The target is a helix-turn-helix domain-containing protein from Anaerotignum.

Target sequence: MFVFVLLYLAQQEQAHKKVFQKDLEQEFQISKATVSRMLSRMEKKNLVRRKGNGEDARFKWIIMTAYSRKMIPDLKKAEEQLECTVLDGFSKKDKDVLLSCIAKMEHNLLKSNK

Starting binder sequence: VEALKTSAYRNAYRADVLTDKAYNGNVDDDDDDDDADVVAAVAGLSPAELLEKARQLSITAAILYLLYRIAKRLQSQ

Co-folded model of the target and the binder:
């Protein structure tokens, strides 16, 4: 779970967006209490911290630490390399079929009401 | 493709819950509805059984996230 949170924080930071606790609730589809507990655990592991210049503590935003920021380039490179490797040798027609198959898998997930 | 990403997040969260239960031995009363169904489904499992189930959920989450990333990559071409 923490890796997904870090990748989301990196994506939003690159887009020049601040990430508040409510944004994590919406992105990850989890309650306020769960996000608060998760953020506390991540802070203890030195993965994130809260920032806010003179603002109410309820309006602090979440940022990566220097420790976790160093992980992001390697994580992104590994992710892209894996995607390229698994798609090697696929024709355009093969990729179209694959995308259709993935869409069907998503439809099945939605039908399960989960 | 958003449902794939959401399902990956849910499986990763559930894996974290089971790992925490395996090491801490109980679920605190401050838990909300997000993990109640997972805790009920694993009642009575040993720490080793909890960790194996957490591993399976983590693998499922990785697969779903990879499928999400592949779909996003193909849609951008």
């Amino acid at each position: 779970m923490f890796v997904f949170v870090l990748l989301y924080l990196a994506q939003q930071e690159q887009a020049h967006k601040k990430v508040f606790q409510k944004d994590l609730e919406q992105e990850f589809q989890i309650s306020k209490a769960t996000v608060s507990r998760m953020l506390s655990r991540m802070e203890k592991k030195n993965l994130v911290r809260r920032k806010g210049n003179g603002e109410d503590a309820r309006f602090k935003w979440i940022i990566m630490t220097a420790y976790s920021r160093k992980m992001i380039p390697d994580l992104k490179k590994a992710e892209e390399q894996l995607e390229c490797t698994v798609l090697d040798g696929f024709s355009k027609k093969d990729k179209d079929v694959l995308l259709s198959c993935i869409a069907k898998m998503e439809h099945n997930l939605l039908k399960s009401n989960k | 493709v958003e449902a794939l990403k959401t399902s990956a997040y849910r499986n990763a969260y559930r894996a974290d819950v089971l790992t925490d239960k395996a090491y801490n031995g109980n679920v605190d009363d401050d838990d909300d509805d997000d993990d109640a169904d997972v805790v009920a489904a694993v009642a009575g499992l040993s720490p080793a059984e909890l960790l194996e189930k957490a591993r399976q959920l983590s693998i499922t989450a990785a697969i779903l996230y990879l499928l999400y990333r592949i779909a996003k990559r193909l849609q951008s071409q």

All structures and outcomes described here are computed from models of the binding interface, not measured.

## Candidate 1: T6Q and D20R

With T6Q and D20R, both in helix 1, the binder is predicted to bind more tightly. T6 only grazes target Q29, whereas the longer Q6 hydrogen-bonds to the backbone of target E27. D20 has no steady contact, while R20 lies against target R41 despite their shared positive charge. Either edit could account for the gain, and both enter the working design.

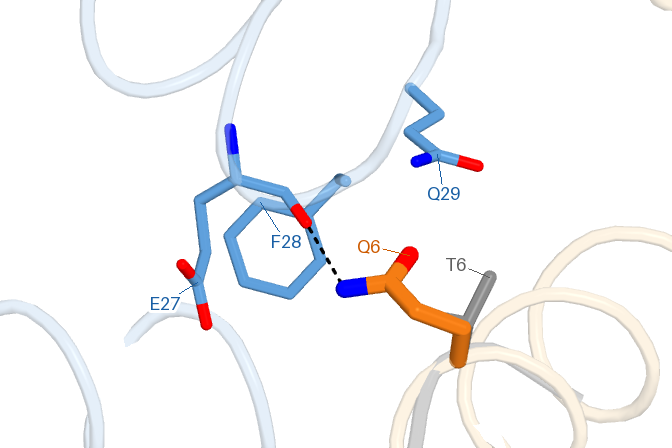
T6Q beside target E27, F28 and Q29, with the old side chain in gray, the new one in orange and target residues in blue. Here and below, any dashes link polar atoms that lie close in one sampled model; some don't hold up in repeat predictions, and the text doesn't count them.

## Candidate 2: Q75E

Q75E, in helix 3, leaves predicted affinity about the same. Glutamine and glutamate are similar in shape and both rest against target L99, so this contact seems indifferent to the added charge. The working design keeps Q75.

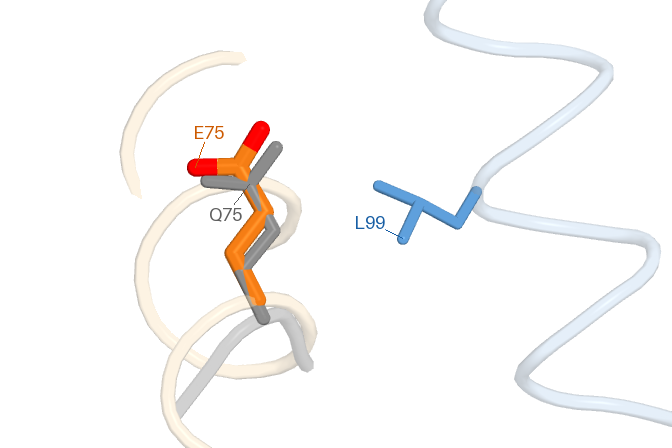
Q75E next to target L99.

## Candidate 3: N26P

The loop edit N26P makes no appreciable difference to the modelled interface. Proline restricts the backbone, but neither residue makes steady contact with the target, which may be why the swap matters so little. It is not carried forward.

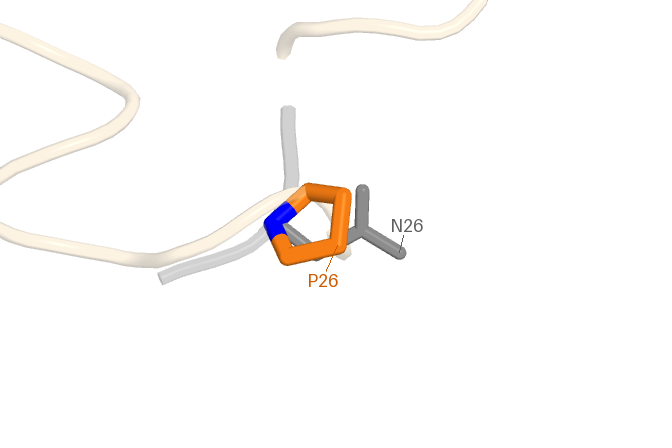
N26P, with no target residue near enough to be drawn.

## Candidate 4: A12F and R69K

Combining A12F in helix 1 with R69K in helix 3 is predicted to weaken binding greatly. A12 nestles against target M1 and F4, but the bulky F12 touches only F4. R69 forms salt bridges with target E79 and E83, while K69 touches both but bridges only to E79. Crowding by the ring, loss of arginine's broad charged group, or both may be responsible. Neither edit is kept.

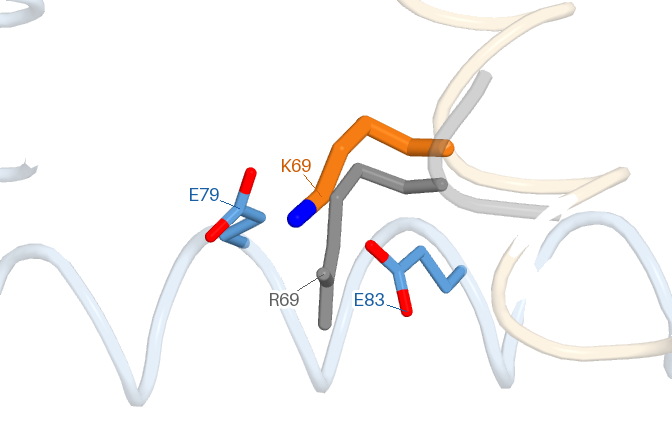
R69K with target E79 and E83.

## Candidate 5: Y65R

Predicted affinity is higher with Y65R, in helix 3. Y65 leans on target F4, and R65 preserves that contact while adding a salt bridge to target E79. Arginine probably suits this spot because it offers a hydrocarbon stem to the ring and a positive tip to the acid. Elsewhere, binder A61 now meets target F4, and the backbone of binder L4 hydrogen-bonds to target E106. Y65R joins the working design.

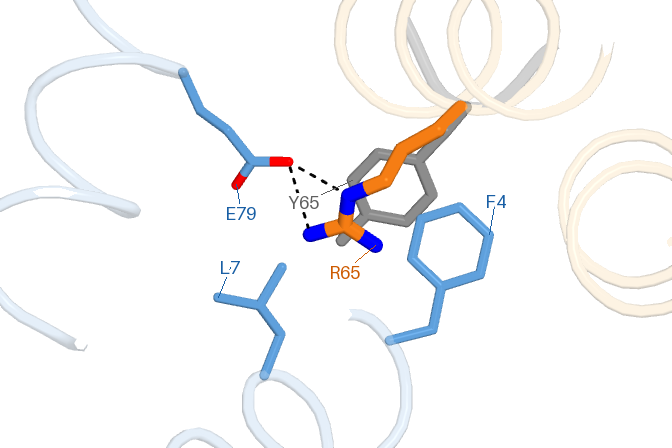
Y65R among target F4, L7 and E79.

## Candidate 6: S7F and A12V

With S7F and A12V in helix 1, the design is about as likely to bind as before, by the model. S7 skims target L109 and K114, while F7 settles against L109, L110 and N113. V12 retains alanine's contacts with target M1 and F4. Other contacts appear, including binder I70 with target V86, but binder A8 loses target F4. Added contact does not guarantee a better prediction, and the working design stays as it is.

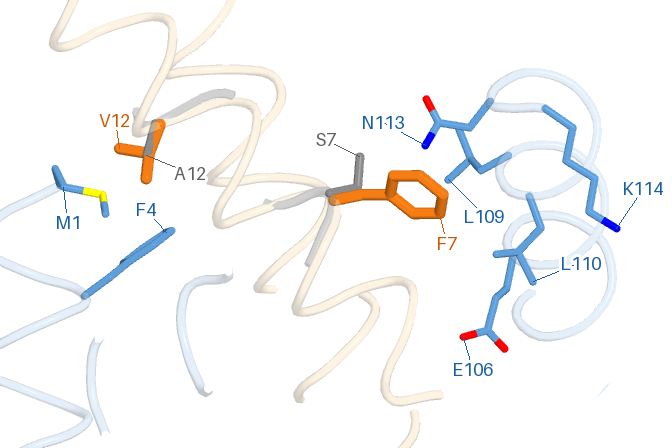
S7F and A12V with target residues including M1, F4, L109, L110 and N113.

## Candidate 7: R20D and A61G

The modelled interface deteriorates sharply with R20D in helix 1 and A61G in helix 3. D20 replaces a like-charge pairing with a salt bridge to target R41, but binder D16 loses its own bridge to that residue. G61, lacking alanine's methyl group, hardly reaches target F4, and binder A8 loses that ring too. The bond from binder L4 to target E106 also disappears. Glycine may loosen the helix, though its effect cannot be separated from that of R20D. Both edits are dropped.

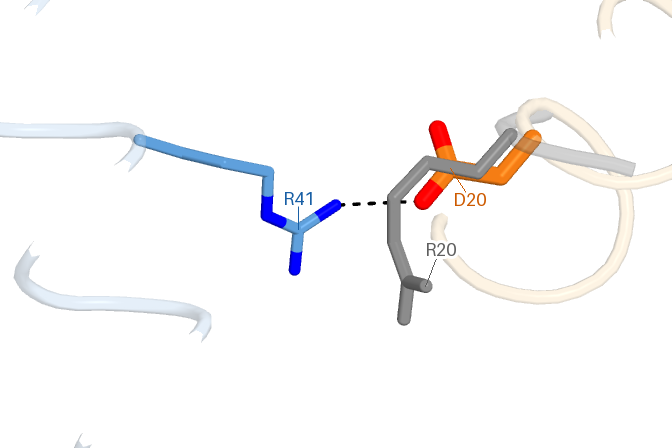
R20D beside target R41.

## Candidate 8: Y13F, D35A and L45M

Together, Y13F, D35A and L45M are predicted to strengthen binding. In helix 1, F13 touches target M1 and T34 just as Y13 does, suggesting that the hydroxyl is dispensable. Position 35 in helix 2 and position 45 in a loop have no steady target contact before or after. Binder D32 gains a salt bridge to target R37, possibly through a shift in its loop, but the edited residues' own contacts do not explain the gain. All three edits pass into the working design.

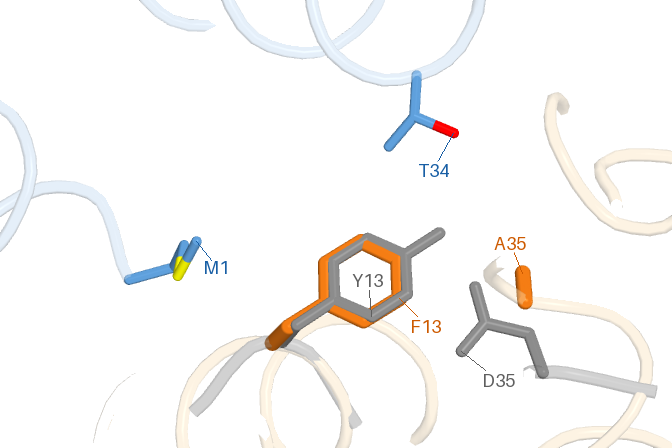
Y13F and D35A, shown with target M1 and T34.

## Candidate 9: R10M, A61F and L67M

R10M in helix 1, with A61F and L67M in helix 3, makes the design far less likely to bind, by the model. In the working design, R10 has no steady partner, A61 touches target F4 and L67 touches target I102. The variant cannot be placed reliably on the target, so its contacts are unknown. A phenyl ring might overfill the space that alanine occupies, but no edit can be singled out. None is retained.

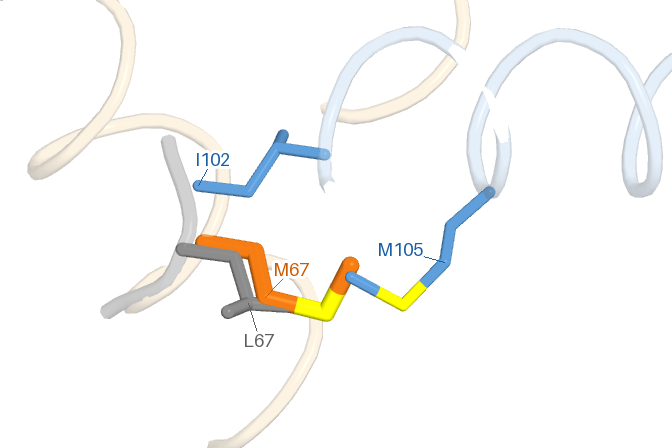
L67M near target I102 and M105.

## Candidate 10: K5R, Q6H and R65Y

Predicted affinity is much lower with K5R, Q6H and R65Y. Beforehand, K5 forms a salt bridge with target E27, Q6 bonds to that residue's backbone, and R65 engages target F4 and E79. The model finds no trustworthy arrangement for the variant. Tyrosine cannot supply the salt bridge to E79, yet earlier designs dock with Y65, so the reversal alone may not explain so large a fall. The edits are set aside.

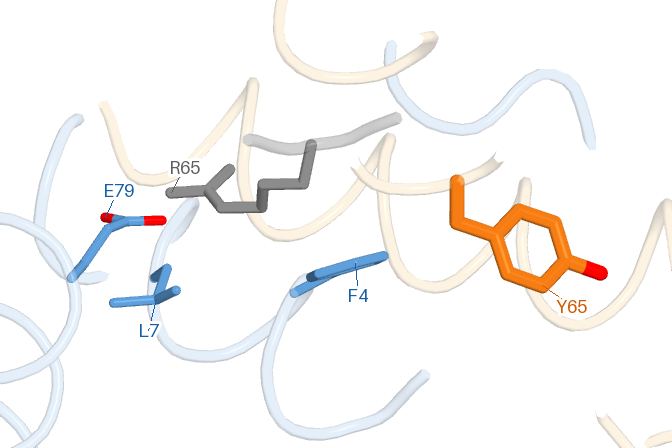
R65Y with target F4, L7 and E79, with the variant overlaid on the earlier design's pose.

## Candidate 11: E2R and K5R

E2R and K5R, early in helix 1, leave predicted binding essentially unchanged. Position 2 hydrogen-bonds to target E106 through its backbone in both designs, which probably explains why it tolerates a charge reversal. R5 keeps the salt bridge that K5 makes with target E27, so K5R looks an unlikely cause of the fall in candidate 10. The working design retains E2 and K5.

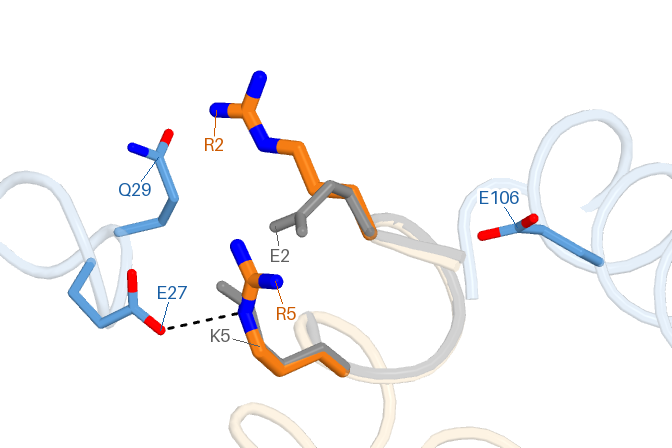
E2R and K5R with target E27, Q29 and E106.

## Candidate 12: Q6N, D16W and R20W

A binder carrying Q6N, D16W and R20W in helix 1 is predicted to bind more weakly. The shorter N6 loses the hydrogen bond to the backbone of target E27. W16 spreads over target M1, F2, M38 and R41 but gives up aspartate's salt bridge to R41, while W20 stays against R41 without arginine's like charge. Binder L4 also loses its bond to target E106. The extra aromatic surface apparently fails to repay the lost polar contacts, and the edits are not kept.

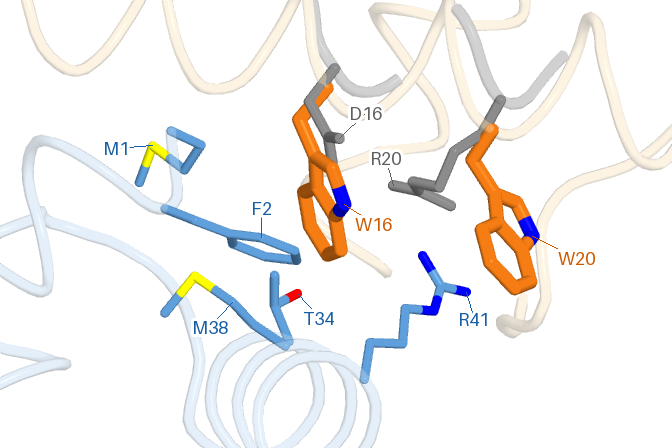
D16W and R20W among target M1, F2, T34, M38 and R41.

## Candidate 13: R73K and L74A

With R73K and L74A, near the end of helix 3, the modelled interface deteriorates. K73 preserves the salt bridge to target E83 but not arginine's close fit against it. L74 spans target K95, L98 and L99, whereas A74 reaches only L99. Binder I70 picks up target L87 and L98, but binder L4, D32 and Q75 each lose an interaction. Poorer coverage of this largely hydrophobic patch is a plausible cause, although R73K may contribute. R73 and L74 stay.

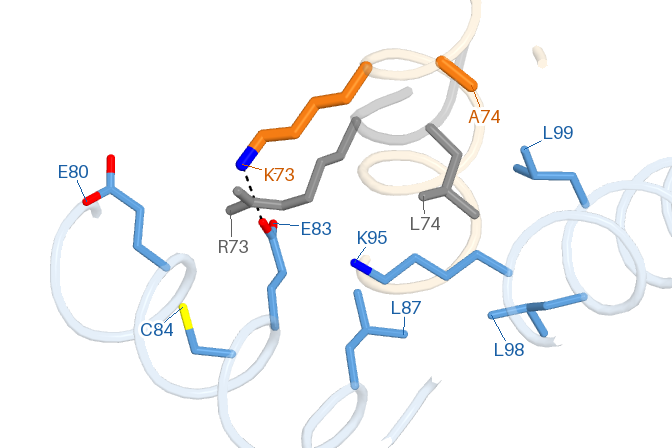
R73K and L74A with target residues including E83, K95, L98 and L99.

## Candidate 14: Q6F and R65Y

Pairing Q6F with R65Y is predicted to weaken binding severely. Phenylalanine lacks the amide with which Q6 bonds to the backbone of target E27, and tyrosine lacks the charge that R65 offers target E79. The variant's position is too uncertain to read new contacts. As in candidate 10, changing these polar anchors on helices 1 and 3 together may cost more than the interface can absorb. Neither edit is adopted.

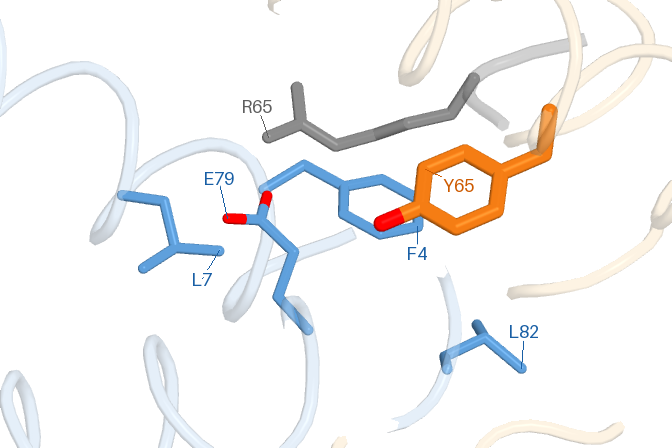
R65Y beside target F4, L7, E79 and L82.

## Candidate 15: L4K and I70S

By the model, L4K in helix 1 and I70S in helix 3 leave the design much less likely to bind. L4 lies against target E106 and bonds to it through the backbone, while I70 meets target I102. No dependable complex emerges for the variant. Small, polar serine is probably a poor partner for a hydrophobic surface, but lysine could also disturb the start of helix 1. Both edits are discarded.

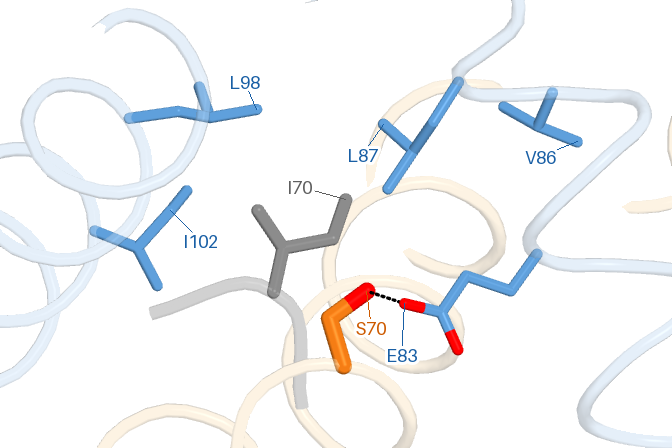
I70S among target E83, V86, L87, L98 and I102.

## Candidate 16: A8F and D32E

A8F in helix 1 and the loop edit D32E lower predicted affinity. F8 touches target F4 as A8 does, but binder A61 loses that ring and binder R69 loses its bridge to target E79. D32 hydrogen-bonds to target S31 and T34 and pairs with R37, whereas E32 holds no steady contact, although binder D30 gains target A33 and T34. Glutamate may be too long for this niche, or F8 may crowd its neighbours. The working design is unchanged.

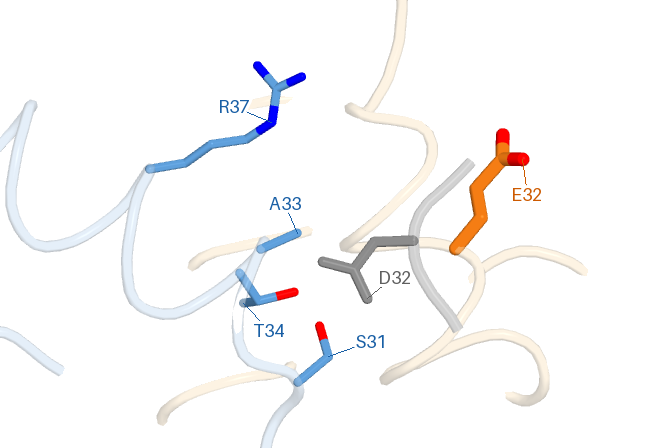
D32E with target S31, A33, T34 and R37.

## The final design

The best design overall is candidate 8, which carries T6Q, Y13F, D20R, D35A, L45M and Y65R. It is predicted to bind far more tightly than the starting binder, and its interface is modelled with confidence.

Final binder sequence: VEALKQSAYRNAFRADVLTRKAYNGNVDDDDDDDAADVVAAVAGMSPAELLEKARQLSITAAILRLLYRIAKRLQSQ

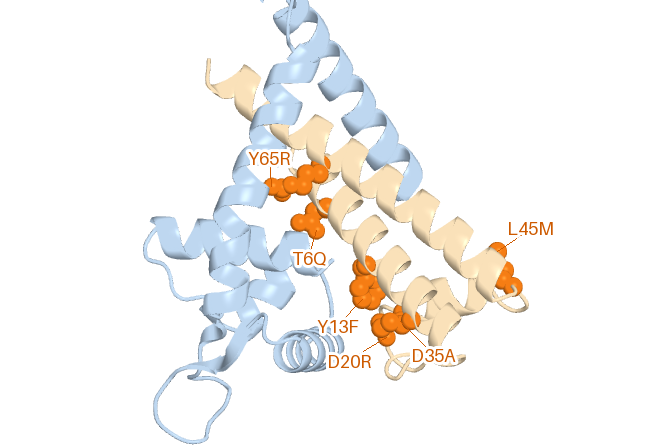
The whole final complex, with the target in pale blue, the binder in pale orange and the side chains that differ from the start as orange spheres.

## What this target wants from a binder

The predictions favor a close fit around target F4, supplied by binder A8, Y9, A12, A61 and R65, with F13 covering target M1 and T34. Alanine is the safest choice at binder positions 8, 12 and 61, though valine appears tolerated at 12. Further along helix 3, hydrophobic L66, L67, I70, A71 and L74 cover target L82, L98, L99 and I102.

Around these patches, the predictions favor polar side chains of suitable charge and reach. Binder R65, R69 and R73 face target E79 and E83, and Y65R is the only gain traced to a single edit. Target E27 takes lysine or arginine at binder position 5 and glutamine at 6. Binder D16 and the loop aspartates, including D32 and D34, engage target S31, T34, R37 and R41, while the binder's first residues hold target E106 through their backbone.

The changes to avoid are tentative, because each comes paired with other edits. The predictions lean against phenylalanine at binder positions 8, 12 or 61, glycine at 61, and small side chains at 70 or 74. They also discourage giving up Q6, D16 or R65, and assuming that the same charge is enough, as with lysine at 69 or 73 or glutamate at 32.